The target is profilin from Heteroconchia.

Target sequence: MSWEAYVKGQLMTPGDMASAGIYGLDGGEWSREGPIKPLPTEITRLIAIIQGKETDFNSIRLGGMSFLYITHDPQEGCITLNRINAPSDEEKYVCCGYLSKGCFIFGAVVGNWRMGNCSKVSCRLRDYLKQVGY

Starting minibinder sequence: NSLVERIKEAGIRFFSRVYRYLEERLGAGNPALQRFKQILNMLKRATEEQEIFDLISSLGIHGDYLARLAQ

Backbone model:
């Protein structure tokens, strides 16, 4: 199964996501769908926050969009963000990231009520990829 | 605008009650709860309409997470 098939078939559709992606630990994009287009250094910063290597949570940006850091859990390997200064309600993304052994899974939805499913779907794919060696 | 200020004040009152409820169950030293308090303090200082709504949204997201953790 291709990385594009994971993003489309296992994140975007089941998570009802507006945007999703899978990235290598170097921040390199393996596959992405939707308007949130993080730079590699932006991804490695999120990974560093999860790992406890970065303690400055201010001014998080992903692909020209600004986010408020909400929280992270180093044991679960996850981070939660909320977009600030969005130009419309349809672009008020709530985001999660899940860290695996060799990759980072990112998912984003519109609407706070979708965040539970967004997290569940992202965590499930991370756990599967970790189990098969990623 | 007086409507936005009333929304901000109502948000502060509501999320201050949420904070006290969570503090009792999770403890004041819980790092995720400390972050909730930091975001609440940002709301108290906020003056711009979009910032106020973004912070209220963020408190809602985090409050839901913490409430499940407290169960």
């Amino acid at each position: 199964m291709s990385w594009e098939a994971y993003v489309k078939g296992q994140l975007m559709t089941p998570g009802d996501m507006a945007s999703a992606g899978i990235y290598g630990l170097d921040g390199g994009e393996w596959s992405r769908e939707g308007p949130i287009k993080p730079l590699p250094t932006e991804i490695t910063r999120l990974i560093a926050i999860i790992q406890g290597k970065e303690t400055d949570f201010n001014s998080i940006r992903l692909g020209g969009m600004s986010f408020l850091y909400i929280t992270h859990d180093p044991q679960e390997g996850c981070i939660t963000l909320n977009r600030i200064n969005a130009p419309s309600d349809e672009e008020k993304y709530v985001c999660c990231g899940y860290l695996s052994k060799g990759c980072f899974i990112f998912g984003a939805v519109v609407g706070n009520w979708r965040m539970g499913n967004c997290s569940k779907v992202s965590c499930r794919l991370r756990d599967y990829l970790k189990q098969v060696g990623y | 605008n007086s409507l936005v200020e009333r929304i901000k004040e109502a948000g502060i009152r509501f999320f201050s009650r949420v904070y006290r409820y969570l503090e009792e169950r999770l403890g004041a030293g819980n790092p995720a709860l400390q972050r909730f308090k930091q975001i609440l303090n940002m709301l108290k200082r906020a003056t711009e309409e979009q910032e106020i709504f973004d912070l209220i949204s963020s408190l809602g997201i985090h409050g839901d997470y913490l409430a499940r953790l407290a169960q």

All structures and binding outcomes described here are computational predictions, and none has been measured.

Round 1 introduces N41D into the starting design, which serves as the first baseline. Under this mutation, predicted binding is essentially unaffected. Position 41 lies in the binder's second helix, and neither the amide nor the carboxylate makes a lasting contact with profilin. The neighboring binder Met42 stops packing against target Leu68, at no evident cost. The baseline keeps Asn41.

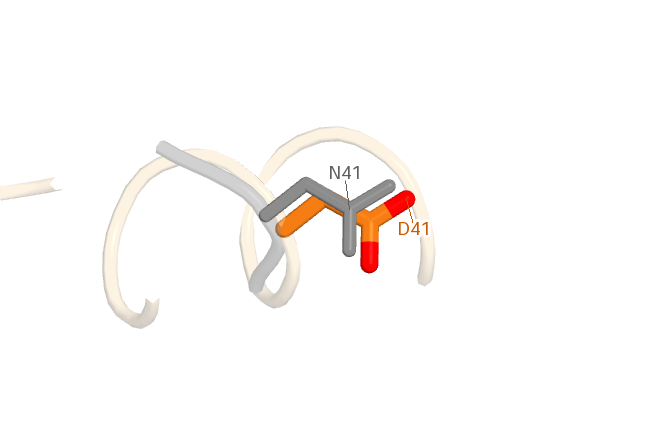
N41D has no target residue near enough to draw; close-ups show old side chains in gray, new ones in orange and target residues in blue. The close-ups each come from a single predicted structure, whose polar contacts are dashed; the text follows the consensus of the predictions, so the two can differ.

Round 2 pairs D54E with L55M in the third helix. The binder bearing them is predicted to engage the target far less tightly than the baseline, and it has no reliable bound model. Binder Asp54 normally rests against target Ile84 and hydrogen-bonds to the backbone of Asn85, while binder Leu55 only grazes target Leu68. Glutamate keeps the charge but adds a methylene, which may misplace the carboxylate. A contribution from Met55 cannot be excluded, and both mutations are dropped.

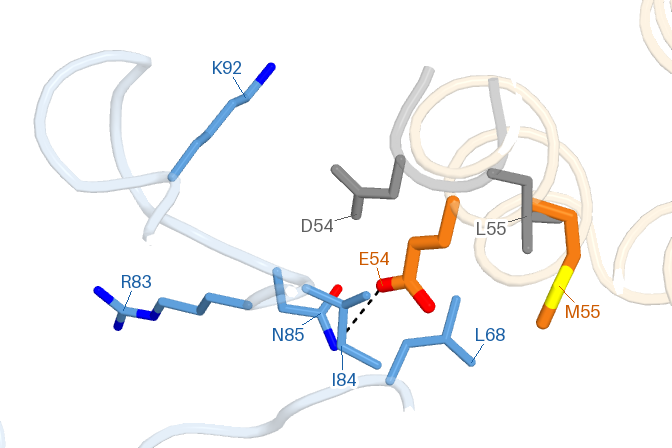
D54E and L55M, with target Leu68, Arg83, Ile84, Asn85 and Lys92.

Round 3 tests L55Q with H62Y, a mutant classified as strongly affinity-reducing by prediction. Binder His62, in the third helix, packs against Ile70 and Thr71 of a target strand. Tyrosine may be too large for that space, while glutamine makes the lightly engaged position 55 polar. With no dependable complex to inspect, the two effects cannot be separated, and neither mutation is kept.

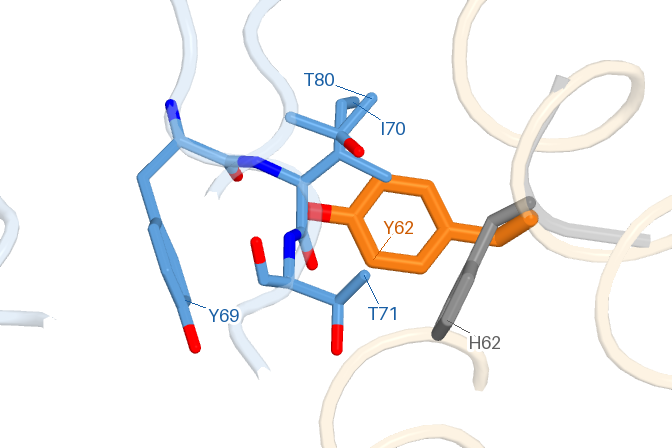
H62Y laid onto the earlier design's pose, with target Tyr69, Ile70, Thr71 and Thr80.

Round 4 evaluates I39Y, Q50M and D54N, which together hurt predicted binding severely and leave the docking uncertain. Binder Ile39, in the second helix, brushes target Leu68, Tyr69 and Ile70, and tyrosine adds bulk there. Binder Gln50, in the third helix, packs on target Asn85 and hydrogen-bonds to the backbone of Ala86, a role for which methionine lacks the polar group. Asparagine at binder position 54 preserves shape but removes the charge. Any of these could be responsible, and all are discarded.

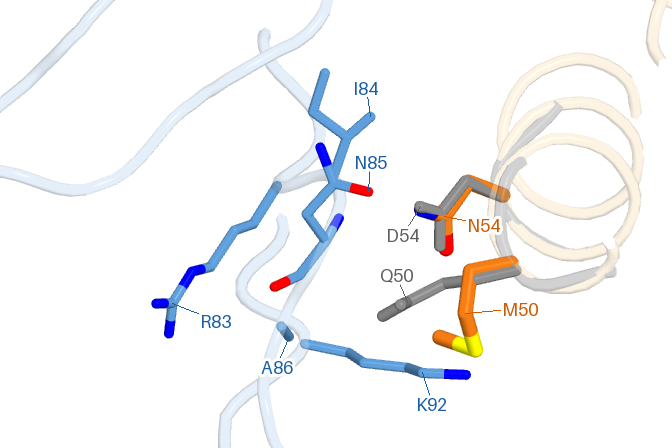
D54N and Q50M laid onto the earlier design's pose, beside target Arg83, Ile84, Asn85, Ala86 and Lys92.

Round 5 combines M42L and H62F. Under these mutations, modelled binding is much worse. Binder Leu42 does not maintain methionine's contact with target Leu68, while binder Phe62 packs on target Ile70 and Thr71 as histidine did. Elsewhere, the backbone of binder Ser57 loses its hydrogen bond to target Asn112. Since the Leu68 contact vanished harmlessly in round 1, a subtle displacement of the third helix is a plausible cause, though neither mutation is isolated. The baseline stands.

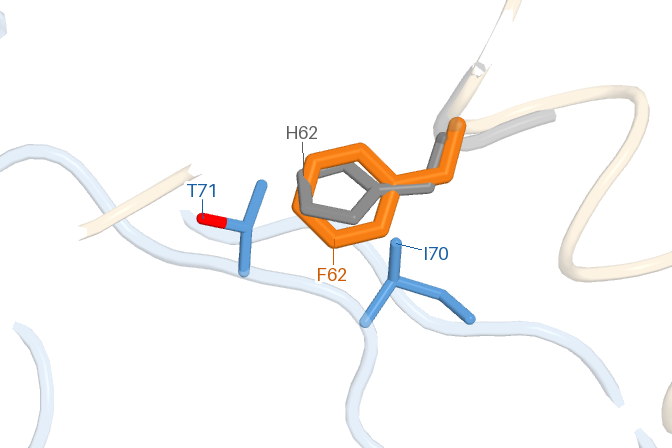
H62F, with target Ile70 and Thr71.

Round 6 makes R35I, L55A and Y65R. This binder is expected to engage profilin far less tightly than the baseline, and no convincing bound arrangement emerges. From the second helix, binder Arg35 lies against target Tyr69 and hydrogen-bonds to its backbone. Isoleucine has neither the reach nor the donor groups to do the same. The other mutations alter light contacts, those of binder Leu55 with target Leu68 and binder Tyr65 with target Asp73. Losing the arginine is a reasonable but unproven explanation, and the set is rejected.

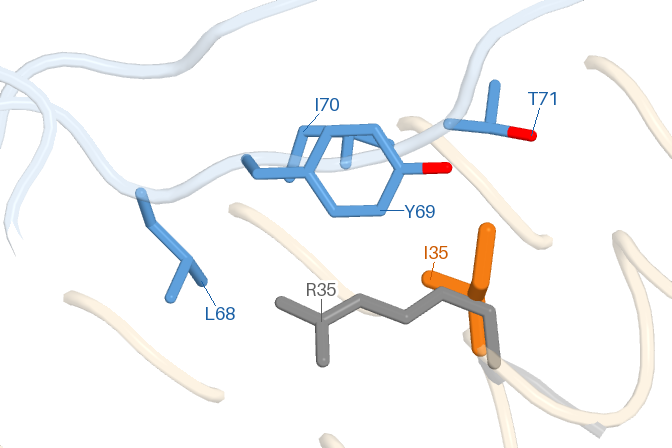
R35I laid onto the earlier design's pose, with target Leu68, Tyr69, Ile70 and Thr71.

Round 7 tests D64F alone, and the prediction classifies it as affinity-enhancing. Neither aspartate nor phenylalanine holds a consistent target contact from this third-helix position, so the contacts do not explain the gain. A nonpolar ring may suit the vicinity of target Met115 better than a carboxylate, or it may favor the binder's helix. D64F enters the baseline.

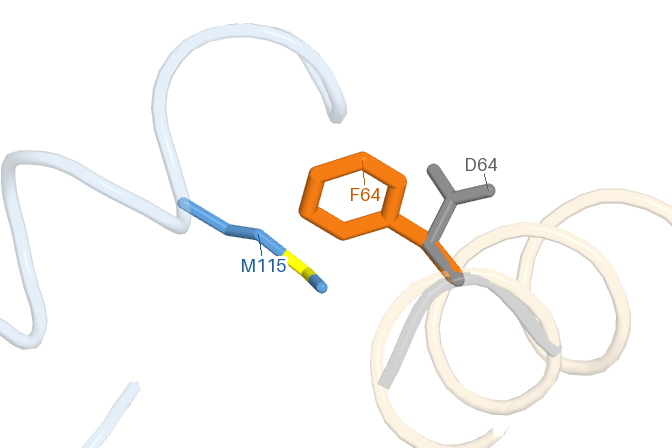
D64F, with target Met115.

Round 8 evaluates R35F, which greatly hurts predicted binding. In the current baseline, binder Arg35 hydrogen-bonds to the backbone of target Tyr69 and Ile70 while packing on Tyr69. Phenylalanine could in principle pack against a tyrosine, but it cannot donate to backbone carbonyls, and the mutant has no trustworthy binding mode. This single mutation shows that the position matters and suggests that bulk alone is insufficient. Arg35 stays.

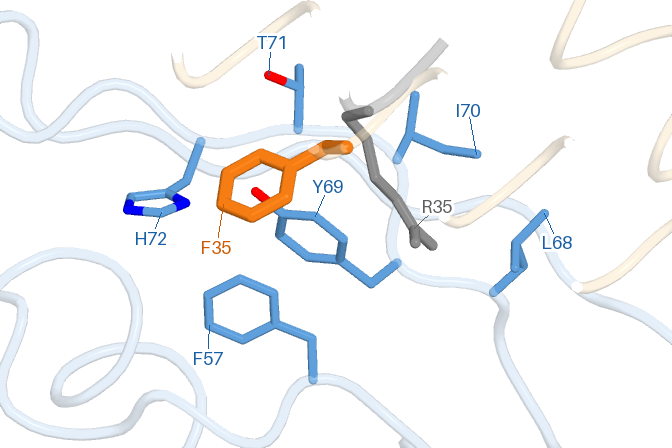
R35F, with target Phe57, Leu68, Tyr69, Ile70, Thr71 and His72.

Round 9 brings together Q50M, D54S and S57H along the third helix. Under them, computed binding is far worse, and the binder cannot be placed reliably. In the baseline, binder Gln50 and Asp54 meet the target loop at Ile84 and Asn85, while binder Ser57 hydrogen-bonds to target Asn82 and, through its backbone, to Asn112. Serine at 54 may fall short of the loop, histidine at 57 may crowd the asparagines, and methionine at 50 removes a polar group. The loss belongs to the combination, which is not retained.

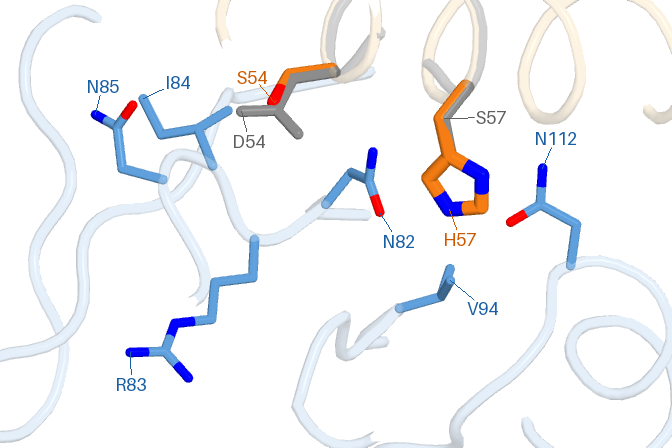
D54S and S57H laid onto the earlier design's pose, with target Asn82, Arg83, Ile84, Asn85, Val94 and Asn112.

Round 10 introduces L55V. The binder bearing it is predicted to engage the target about as tightly as the baseline. The shorter valine gives up leucine's marginal contact with target Leu68, and binder Tyr65 loses the packing on target Thr71 that it has in the baseline. This tolerance suggests that the accompanying mutations drove the losses in rounds 2, 3 and 6, although those placed different residues at 55. Leu55 remains.

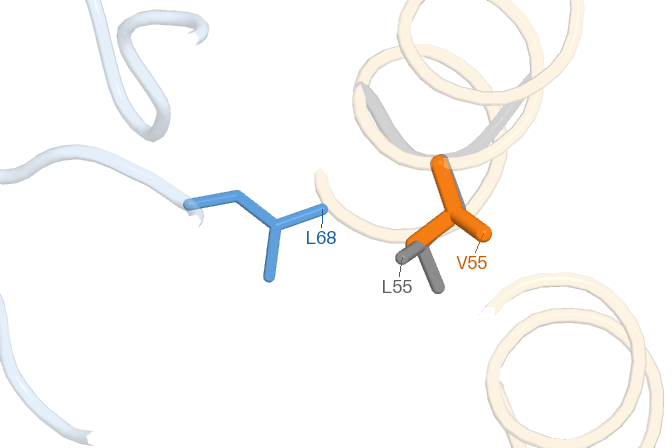
L55V, with target Leu68.

Round 11 tests R35P, which falls in the strongly affinity-reducing class by prediction and yields no credible complex. Proline removes the side chain that bonds to the backbone of target Tyr69 and Ile70. It also lacks a backbone amide hydrogen and may distort the binder's second helix. The missing hydrogen bonds are the feature it shares with isoleucine and phenylalanine here. The baseline is unchanged.

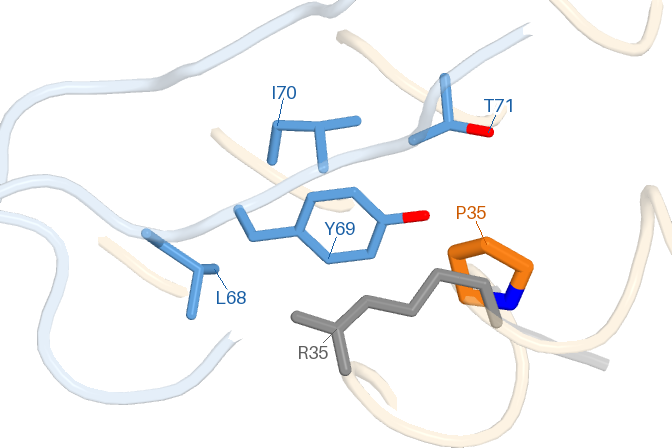
R35P laid onto the earlier design's pose, with target Leu68, Tyr69, Ile70 and Thr71.

Round 12 evaluates E5R with L22F, a pair that helps predicted binding. Both positions lie in the first helix, and neither holds a target contact before or after mutation. Farther away, binder Tyr65 gains a hydrogen bond to target Asp73. The charge reversal or the larger hydrophobic side chain may adjust how the binder's helices sit together, but this is an inference, and neither mutation can be credited alone. Both join D64F in the baseline.

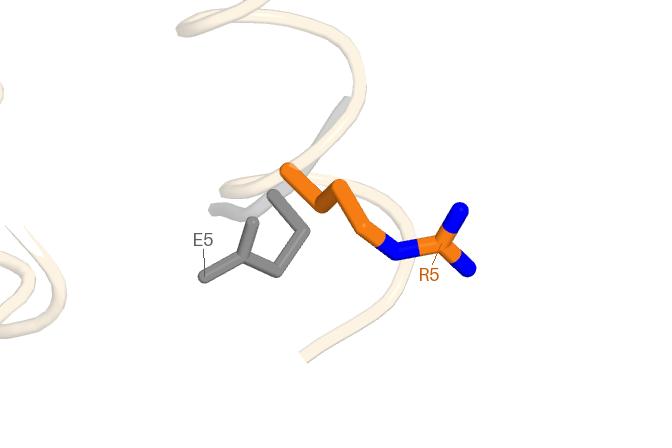
E5R, with no target residue near enough to draw.

Round 13 combines F53D and A67G in the third helix. Under these mutations, expected binding is about the same. Neither position engages profilin steadily with its old or new residue, which probably explains why such different chemistry is tolerated. Binder Arg35 picks up a hydrogen bond to target Asn58 without an accompanying improvement, and the pair is not carried forward.

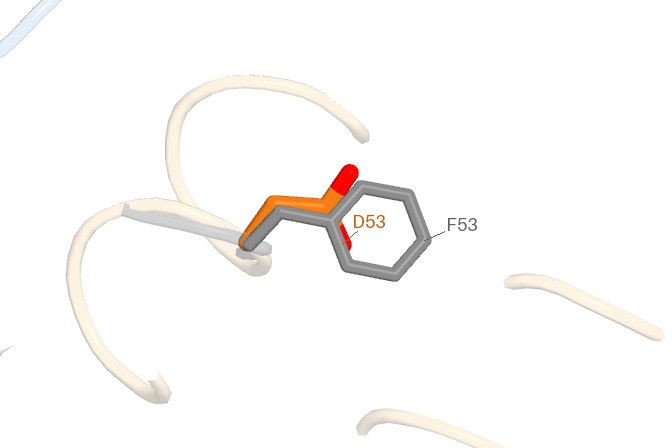
F53D, with no target residue within drawing range.

Round 14 makes A32G, D54E and Y65R. The resulting binder is predicted to hold the target far less tightly than the baseline, with no well-defined docking. Binder Ala32, in the second helix, only skims target Thr71, and glycine there may loosen the helix. Binder Tyr65 packs on target Thr71 and hydrogen-bonds to Asp73; arginine might pair with that aspartate but would lose the aromatic ring. Glutamate again lengthens the binder side chain facing target Ile84 and Asn85. D54E and Y65R have each appeared in an earlier unfavorable set, but never alone. All three mutations are dropped.

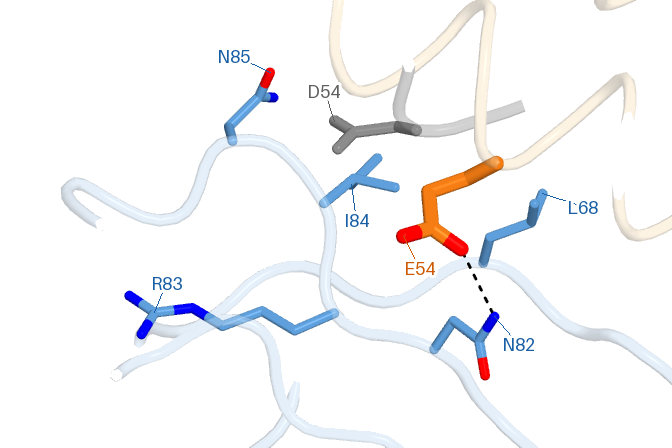
D54E, with target Leu68, Asn82, Arg83, Ile84 and Asn85.

Round 15 tests A67G by itself, and it is classified as affinity-neutral in the prediction. Neither alanine nor glycine makes a persistent target contact near this end of the binder. Read alongside round 13, the result suggests that F53D is also roughly neutral and is not offsetting an effect of the glycine. The baseline keeps Ala67.

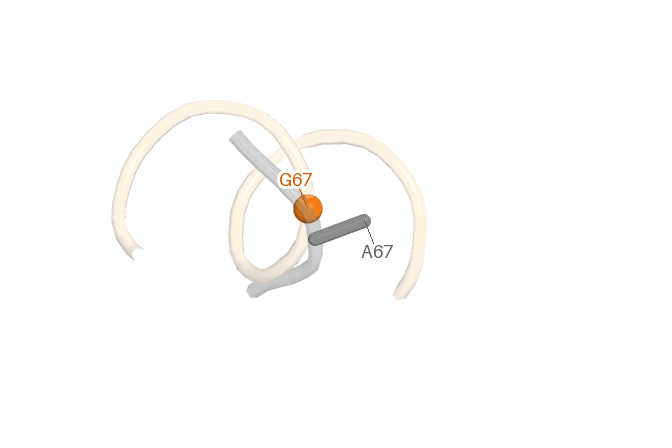
A67G, with no target residue close enough to show.

Round 16 evaluates A32H, H62A and G63A, which together help predicted binding. Where binder Ala32 just reached target Thr71, His32 hydrogen-bonds to it and packs on Asp73. Binder Ala62 surrenders histidine's packing on target Ile70 and Thr71, keeping only a faint touch on Ile70, and binder Ile61 now packs on that isoleucine. Binder Ala63, like the glycine before it, has no steady contact but may stiffen the third helix. In effect, the histidine serving Thr71 moves to the second helix, and the smaller residue at 62 may let the third helix settle. The individual contributions are unresolved, and all three mutations enter the baseline.

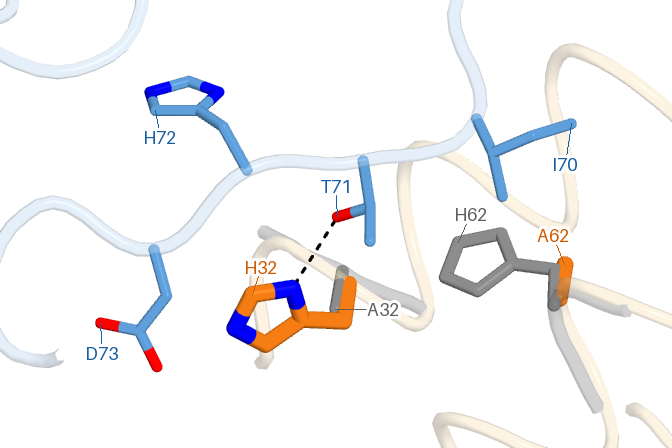
A32H and H62A, with target Ile70, Thr71, His72 and Asp73.

Round 17 introduces I61V, A62R and F64Y. Under this set, modelled binding is much worse, and no dependable complex forms. Binder Ile61 sits among target Ile70, Asn82, Val94 and Asn112, so shortening it to valine could leave a gap. Arginine at binder position 62 puts a long, charged chain beside the nonpolar target Ile70. Binder Phe64, which in this baseline packs on Gly116 of a target helix, gains a hydroxyl that may fit poorly there. The cause cannot be narrowed further, and none of the mutations is kept.

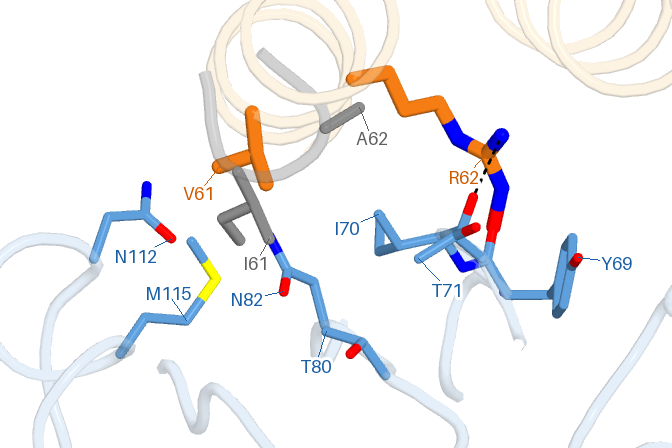
I61V and A62R, with target Tyr69, Ile70, Thr71, Thr80, Asn82, Asn112 and Met115.

Round 18 applies H32A, A62H and F64D, restoring three starting residues. This binder is predicted to engage profilin far less tightly than the baseline. Binder Ala32 loses the bond to target Thr71 and the packing on Asp73, while binder His62 again lies against target Ile70 and Thr71. Binder Asp64 gives up target Gly116 and merely grazes Asn112. Binder Met42 and Ile61 also lose their packing on target Leu68 and Ile70, respectively, and an added bond from binder Arg35 to the Ile70 backbone does not compensate. The result supports the gains of rounds 7 and 16 without dividing the credit, and the reversions are rejected.

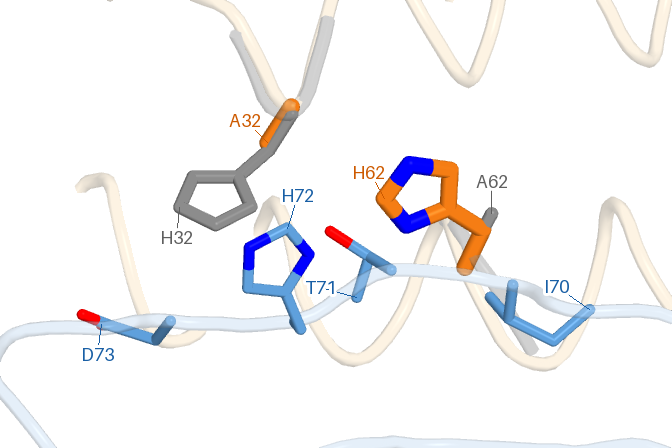
H32A and A62H, with target Ile70, Thr71, His72 and Asp73.

Round 19 tests R35L, a mutant predicted to be strongly affinity-reducing. Binder Leu35 still packs on target Tyr69 and also meets target Phe57, but arginine's hydrogen bonds to target Asn58 and the Tyr69 backbone are gone. Because packing survives while predicted binding falls, the polar end of the arginine appears to be what matters, in agreement with every other replacement at this position. Arg35 is retained.

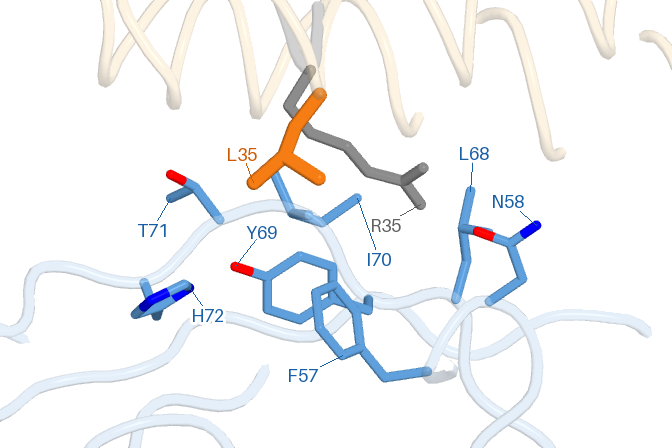
R35L, with target Phe57, Asn58, Leu68, Tyr69, Ile70, Thr71 and His72.

The best design overall is the baseline established in round 16, carrying E5R, L22F, A32H, H62A, G63A and D64F. It is predicted to bind far better than the starting design, and its interface is modelled with confidence.

Final sequence: NSLVRRIKEAGIRFFSRVYRYFEERLGAGNPHLQRFKQILNMLKRATEEQEIFDLISSLGIAAFYLARLAQ

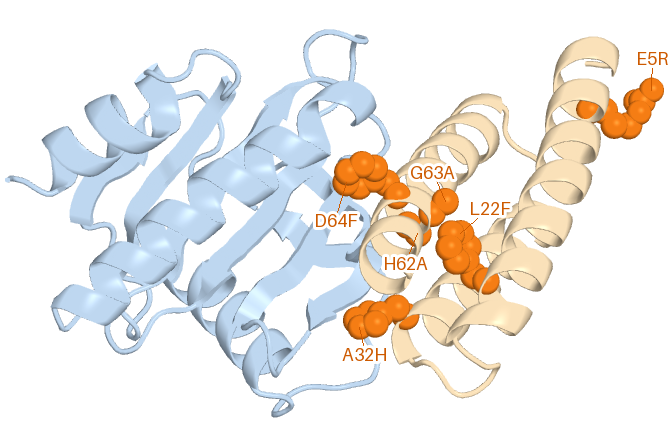
The final complex, with the target in pale blue, the binder in pale orange and side chains that differ from the start as orange spheres.

The predictions favor a binder that meets profilin's strand from Leu68 to Asp73 with both hydrogen bonds and packing. The clearest requirement is arginine at binder position 35, whose long, donor-rich side chain reaches target Asn58 and the Tyr69 backbone. Along the same strand, binder Ile39 supplies nonpolar packing against target Leu68 and Ile70, and binder Met42 against Leu68. Binder His32 and Tyr65 bring rings that can also hydrogen-bond to target Thr71 and Asp73, respectively.

On the third helix, the favored pattern begins with polar side chains: binder Gln50 and the short, acidic Asp54 at the target loop from Ile84 to Ala86, then the small Ser57 and Ser58 at target Asn82, with Ser57 also bonding to Asn112. It continues with a full-sized hydrophobic Ile61 against target Ile70 and Val94, a small Ala62 when His32 is present, and a nonpolar ring at 64 near target Gly116. Most of these preferences rest on combined mutations and are less certain than those at 35 and 64.

The predictions argue against nonpolar residues or proline at binder position 35 and, more tentatively, against replacing Asp54, shortening Ile61, or putting phenylalanine, tyrosine or arginine at 62 or arginine at 65. Binder positions 41, 53 and 67 tolerate the changes tried, as does 55 with valine. The joint gain from Arg5 and Phe22 suggests that residues away from the interface also deserve attention.